# Side-chain replacements in a nanobody against a bacterial peptidyl-prolyl cis-trans isomerase

The target, a bacterial peptidyl-prolyl cis-trans isomerase: MKILYRHLAPLFFASFSLAAQAEGGSTQTKVKLTTNHGDIVIALNADKAPETVKNFIQYVESGFYDGTIFHRVIENFMIQGGGFDESFKQKKTEAPIQNEADNGLSNKKGTVAMARTGDPHSATAQFFINTKDNDFLNYRGKTMQDWGYAVFGEVIEGMDVVDAIRKVKTTMRGGHQDVPADAVVIEKAIVFE

The starting nanobody, numbered sequentially rather than by an antibody scheme: QWQLVESGGGLVQAGGSLRLSCTASGRDISILTMGWYRQTAGNEREWVAYIDHKGNTNYADSVKGRFTISRDNAKNTVYLQMNSLKPEDTAVYYCAASLDSWYFENESKGIESWGQGTPVTVSS

All structures and binding outcomes here come from computation, and none is measured.

## H to F at position 53 and L to I at position 99

What do these replacements do to binding? They greatly weaken predicted binding.

In the starting design, H53 in CDR2 rests against target I74 and hydrogen-bonds to D178, while L99 in CDR3 nestles among target F77, F136, L137 and Y149. The mutant cannot be placed reliably. Phenylalanine lacks histidine's polar nitrogens and isoleucine branches nearer the backbone, so either could be responsible. The starting design remains the parent.

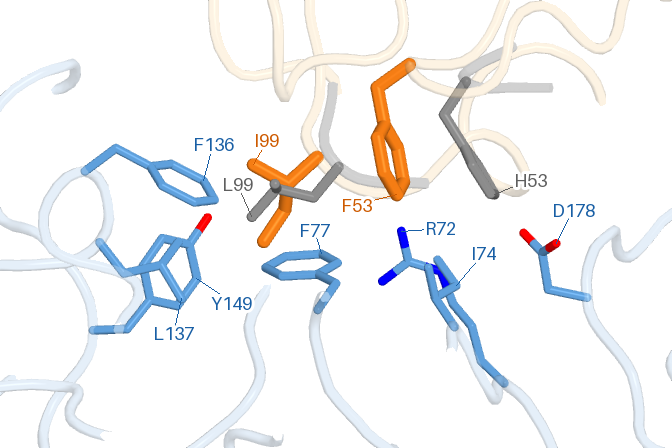
H to F at position 53 and L to I at position 99 (old side chains gray, new orange), with target I74, F77, F136 and D178 (blue). Dashes in these pictures mark polar contacts in a single prediction; only those that persist from model to model count as bonds in the text.

## R to Y at position 27 and H to A at position 53

How is binding affected by this pair? Very negatively, the prediction says.

The parent's R27, in CDR1, lies against target F136. The mutant has no dependable pose. Alanine cannot reproduce H53's hydrogen bond to target D178, but that effect cannot be separated from the tyrosine's.

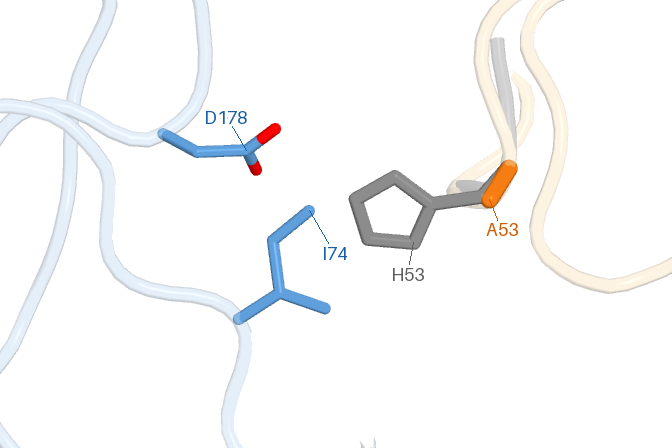
H to A at position 53, with target I74 and D178.

## Y to L at position 103

Does this replacement make the binder less effective? Yes, far less effective in the model.

The parent's Y103, in CDR3, leans on T117 in a target loop. With leucine, the binding arrangement becomes uncertain. The aromatic ring may support that contact or the shape of CDR3 itself.

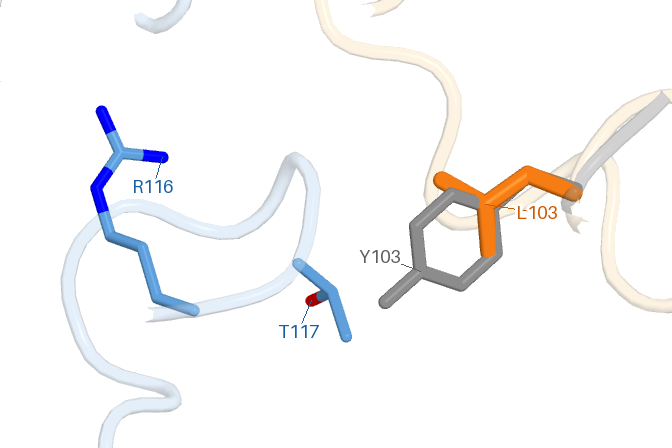
Y to L at position 103, with target R116 and T117.

## N to R at position 56

Is this CDR2 replacement worth making? Probably, yes: a gain in binding is predicted.

Binder N56 only grazes target Q177. Arginine lies along Q177, hydrogen-bonds to it and forms a salt bridge with D178. Its reach and positive charge apparently outweigh losses elsewhere: binder K54 gives up its bonds to target T170 and D178, and binder Y103 leaves target T117. This mutant becomes the parent.

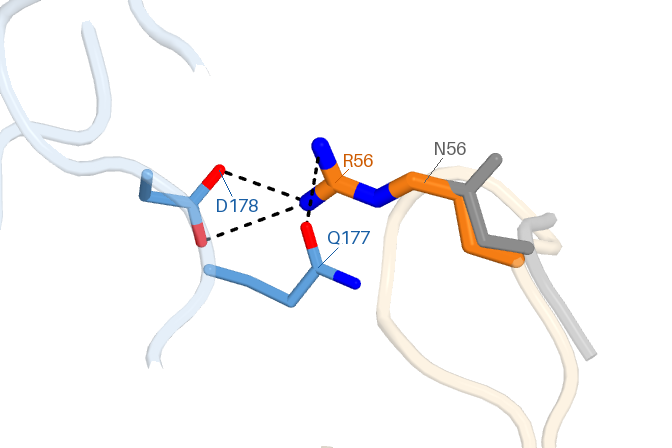
N to R at position 56, with target Q177 and D178.

## W to S at position 102

What does serine here do to binding? It weakens modelled binding.

W102 in CDR3 covers target loop residues G175 and H176 and hydrogen-bonds to the latter. Serine hardly reaches H176, suggesting that the broad ring matters. A close approach between like charges, binder R27 and target R140, also disappears without rescuing the mutant.

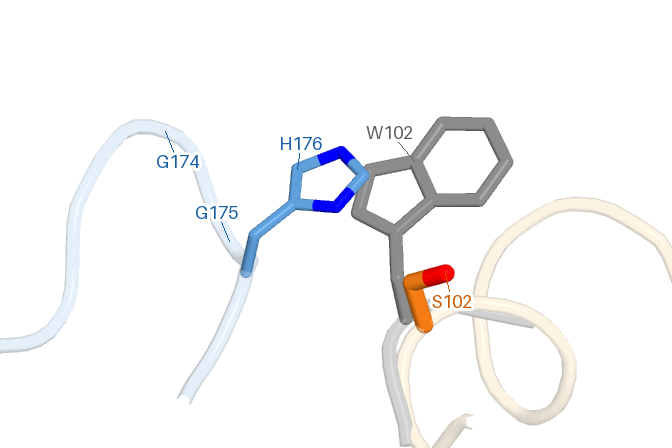
W to S at position 102, with target G174, G175 and H176.

## H to R at position 53

How does binding respond to this replacement? It is predicted to fall sharply.

The binder's new arginine keeps the contact with target I74 and trades the hydrogen bond to D178 for a salt bridge. These contacts do not explain the decline. Possibly another long cation fits poorly where binder R56 already engages D178.

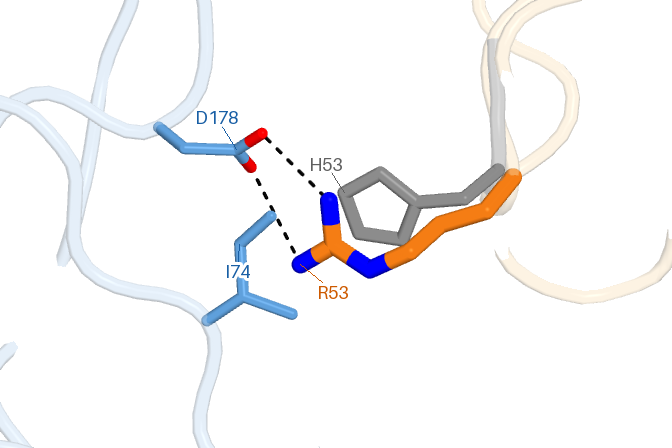
H to R at position 53, with target I74 and D178.

## W to L at position 102 and I to G at position 111

Do these CDR3 replacements render the binder less effective? Yes, much less, by prediction.

No trustworthy pose emerges. Leucine cannot supply W102's hydrogen bond to target H176. Binder I111 merely brushes target G118, but glycine could loosen the loop, so either replacement may contribute.

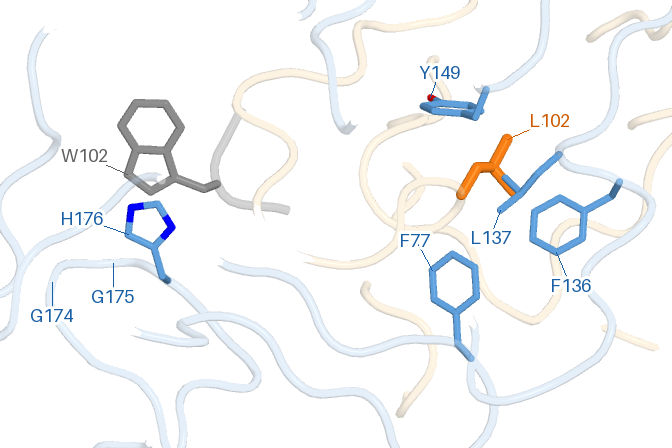
W to L at position 102, overlaid on the parent's pose, with target F77, F136, G175 and H176.

## D to K at position 52 and S to D at position 101

Is this pair worth adopting? Probably not; binding is predicted to drop steeply.

D52 in CDR2 and S101 in CDR3 each only skim target Q177, yet the mutant cannot be positioned with confidence. Such faint contacts leave the result unexplained, though altered charges might disturb the binder's own loops.

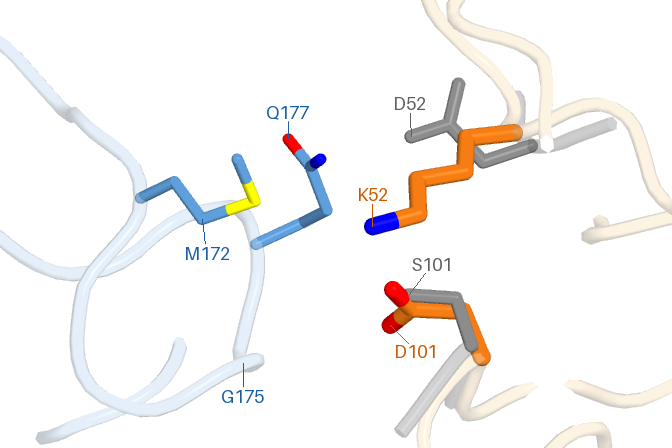
D to K at position 52 and S to D at position 101, with target M172, G175 and Q177.

## L to W at position 99

What does tryptophan here do to binding? It severely weakens computed binding.

Binder L99 occupies the target's hydrophobic patch around F77 and F136 while its backbone hydrogen-bonds to target R72. The mutant finds no convincing placement. Tryptophan is also hydrophobic, so its size or shape is the likelier problem.

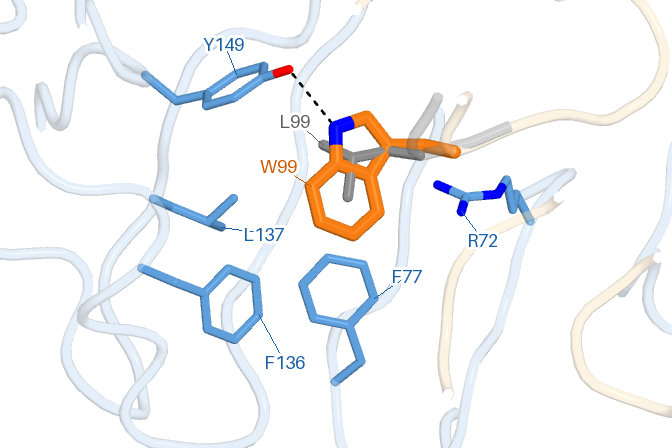
L to W at position 99, with target R72, F77, F136, L137 and Y149.

## E to D at position 112

How is binding affected by this replacement? Hardly at all, in the model.

The shorter acid in CDR3 preserves the hydrogen bond to target Y149 and adds contact with G118. Either length seems acceptable, and the parent keeps E112.

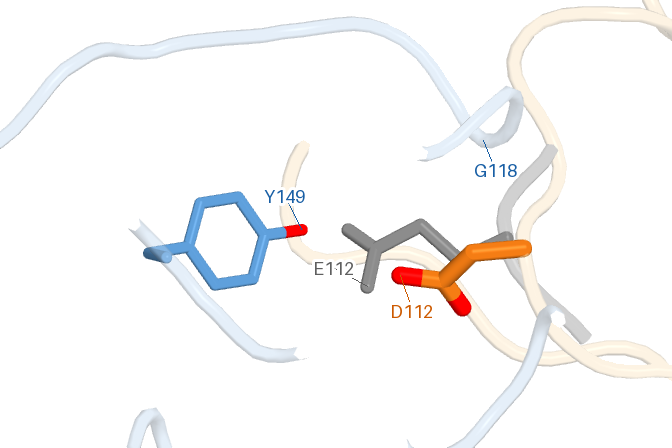
E to D at position 112, with target G118 and Y149.

## R to H at position 27 and E to K at position 112

Does this pair leave the binder less effective? Yes, weaker binding is expected.

Binder H27 still touches target F136 and avoids the like-charge encounter with R140. Binder K112, however, loses the hydrogen bond to target Y149 and makes only glancing contact with F136, Q145 and Y149. That loss is a plausible cause, although it is not tested alone.

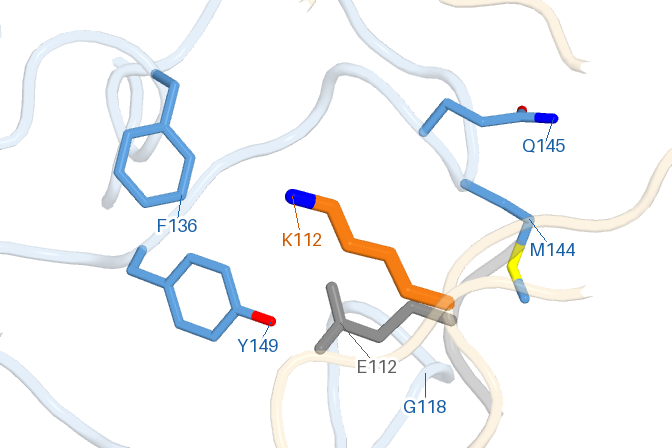
E to K at position 112, with target F136, Q145 and Y149.

## D to S at position 52 and H to F at position 53

Are these CDR2 replacements worthwhile? Probably not; predicted binding declines.

Binder S52 stays at the fringe of target Q177. F53 retains contact with target I74 but cannot hydrogen-bond to D178, and binder R56 loses its salt bridge too. Binder Y50, K54 and Y103 gain contacts with target Q177, D178 and T117, respectively, apparently without making up the difference.

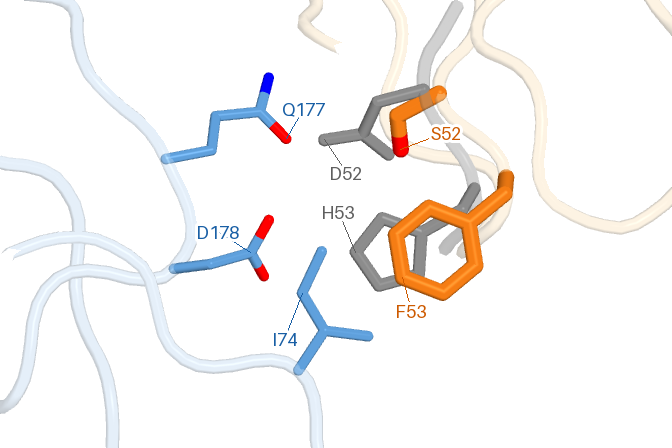
D to S at position 52 and H to F at position 53, with target I74, Q177 and D178.

## G to S at position 110 and E to N at position 112

What do these CDR3 replacements do to binding? They strengthen it, according to the model.

Binder S110 preserves the backbone-to-backbone hydrogen bond with target G118 and adds packing against T117. N112 gives up the bond to target Y149 but settles against G118 and M144, hydrogen-bonding to their backbones, while its own backbone bonds to Q145. An amide can both donate and accept hydrogen bonds, which may suit these loops, though neither replacement earns the credit alone. Both join R56 in the new parent.

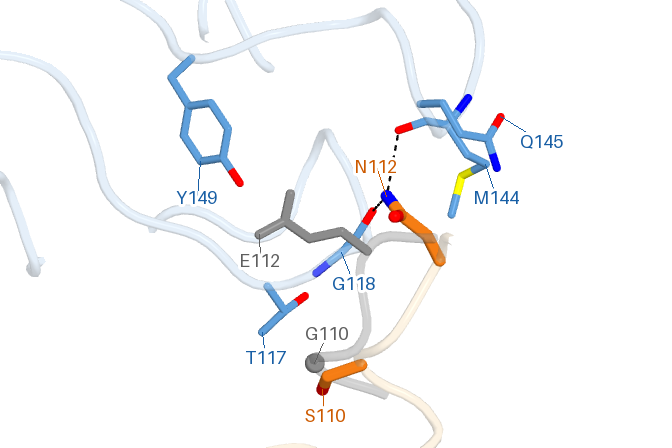
G to S at position 110 and E to N at position 112, with target T117, G118, M144, Q145 and Y149.

## Y to R at position 50 and W to Y at position 102

How is binding affected by these replacements? The predicted effect is strongly negative.

Y50 in CDR2 scarcely meets target Q177, whereas W102 lies across target G175 and H176. The mutant's pose is unresolved. Tyrosine may substitute poorly for the larger ring, or arginine may disrupt its surroundings.

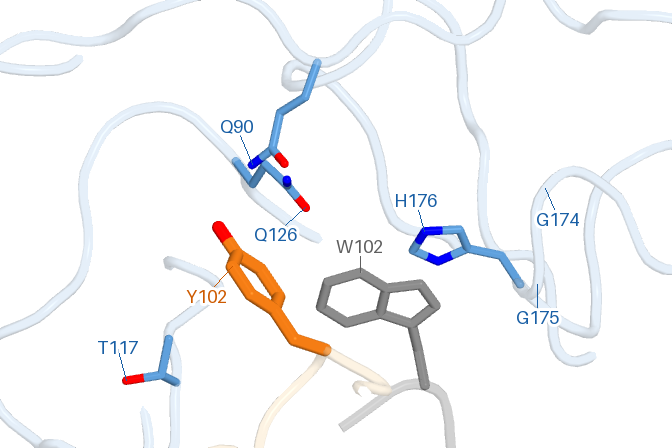
W to Y at position 102, overlaid on the parent's pose, with target T117, G175 and H176.

## W to Q at position 102

Does glutamine here make the binder less effective? Yes, a large loss is predicted.

Binder Q102 still contacts target H176, but the hydrogen bond and the packing against G175 vanish. As with serine, a polar side chain seems unable to stand in for tryptophan's rigid, flat surface.

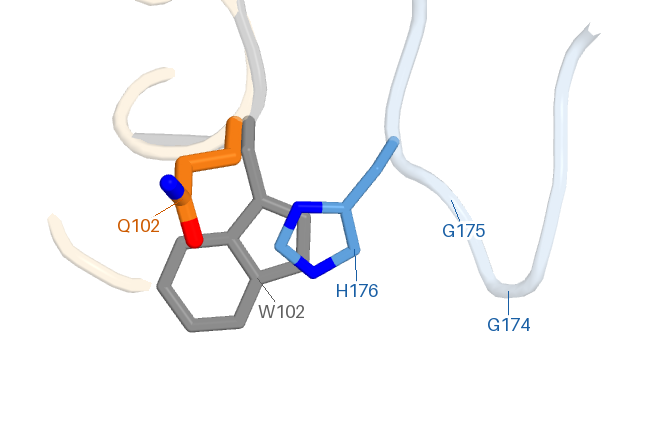
W to Q at position 102, with target G174, G175 and H176.

## D to E at position 100 and N to R at position 112

Is this CDR3 pair worth having? Probably not; much weaker binding is expected.

Binder D100 forms a salt bridge with R72 on a target strand. The longer glutamate still touches R72 but loses the bridge, hydrogen-bonding to target Q80 instead. Binder R112 rests on target G118, D119 and M144 without asparagine's hydrogen bonds. Either loss could matter.

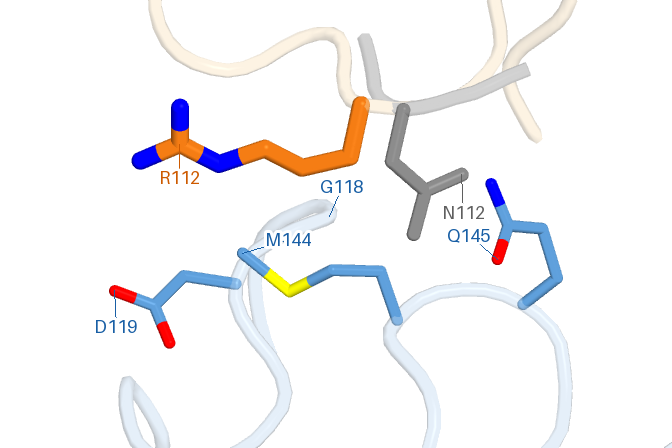
N to R at position 112, with target G118, D119, M144 and Q145.

## L to Y at position 32 and E to D at position 107

What does this pair do to binding? It strengthens predicted binding.

L32 in CDR1 has no lasting target contact, while tyrosine reaches F136 on a target helix. Position 107 in CDR3 makes no steady contact with either acid. The added aromatic packing is a plausible explanation, but no mutant isolates it. Both replacements are kept.

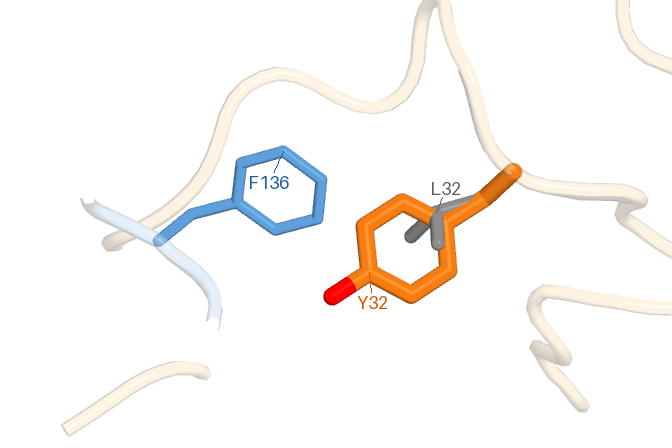
L to Y at position 32, with target F136.

## What this target wants from a binder

The best design carries Y32, R56, D107, S110 and N112, and is predicted to bind far better than the start, with a confidently modelled interface.

Its sequence: QWQLVESGGGLVQAGGSLRLSCTASGRDISIYTMGWYRQTAGNEREWVAYIDHKGRTNYADSVKGRFTISRDNAKNTVYLQMNSLKPEDTAVYYCAASLDSWYFENDSKSINSWGQGTPVTVSS

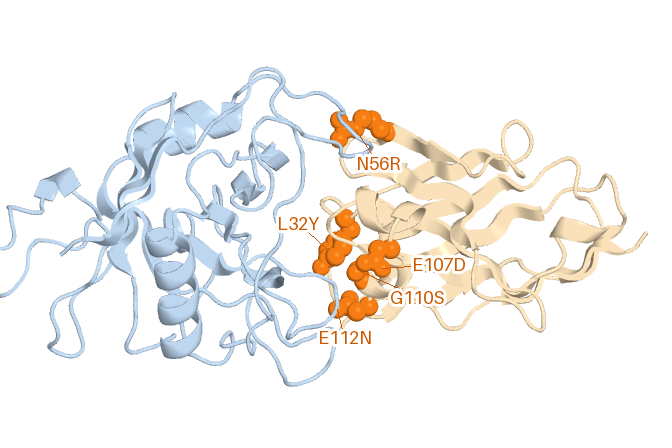
The final complex, with the target pale blue, the binder pale orange and side chains that differ from the start as orange spheres.

The predictions favor closely fitted nonpolar contact around target F77 and F136, supplied by binder L99 and I31 and perhaps helped by an aromatic at position 32. They favor tryptophan at binder position 102 against target G175 and H176, and tyrosine at binder position 103.

Among the polar contacts, they favor binder H53 beside target I74 and D178, a long cation at binder position 56 for target Q177 and D178, and probably a short acid at binder position 100 for target R72. Small, neutral polar residues at binder positions 110 and 112, favored as a pair, suit the target loops around G118 and M144.

They argue against tryptophan at binder position 99, serine or glutamine at 102, leucine at 103 and arginine at 53. Other replacements at 53 and positive charges at 112 also look best avoided, though that evidence comes only from paired replacements.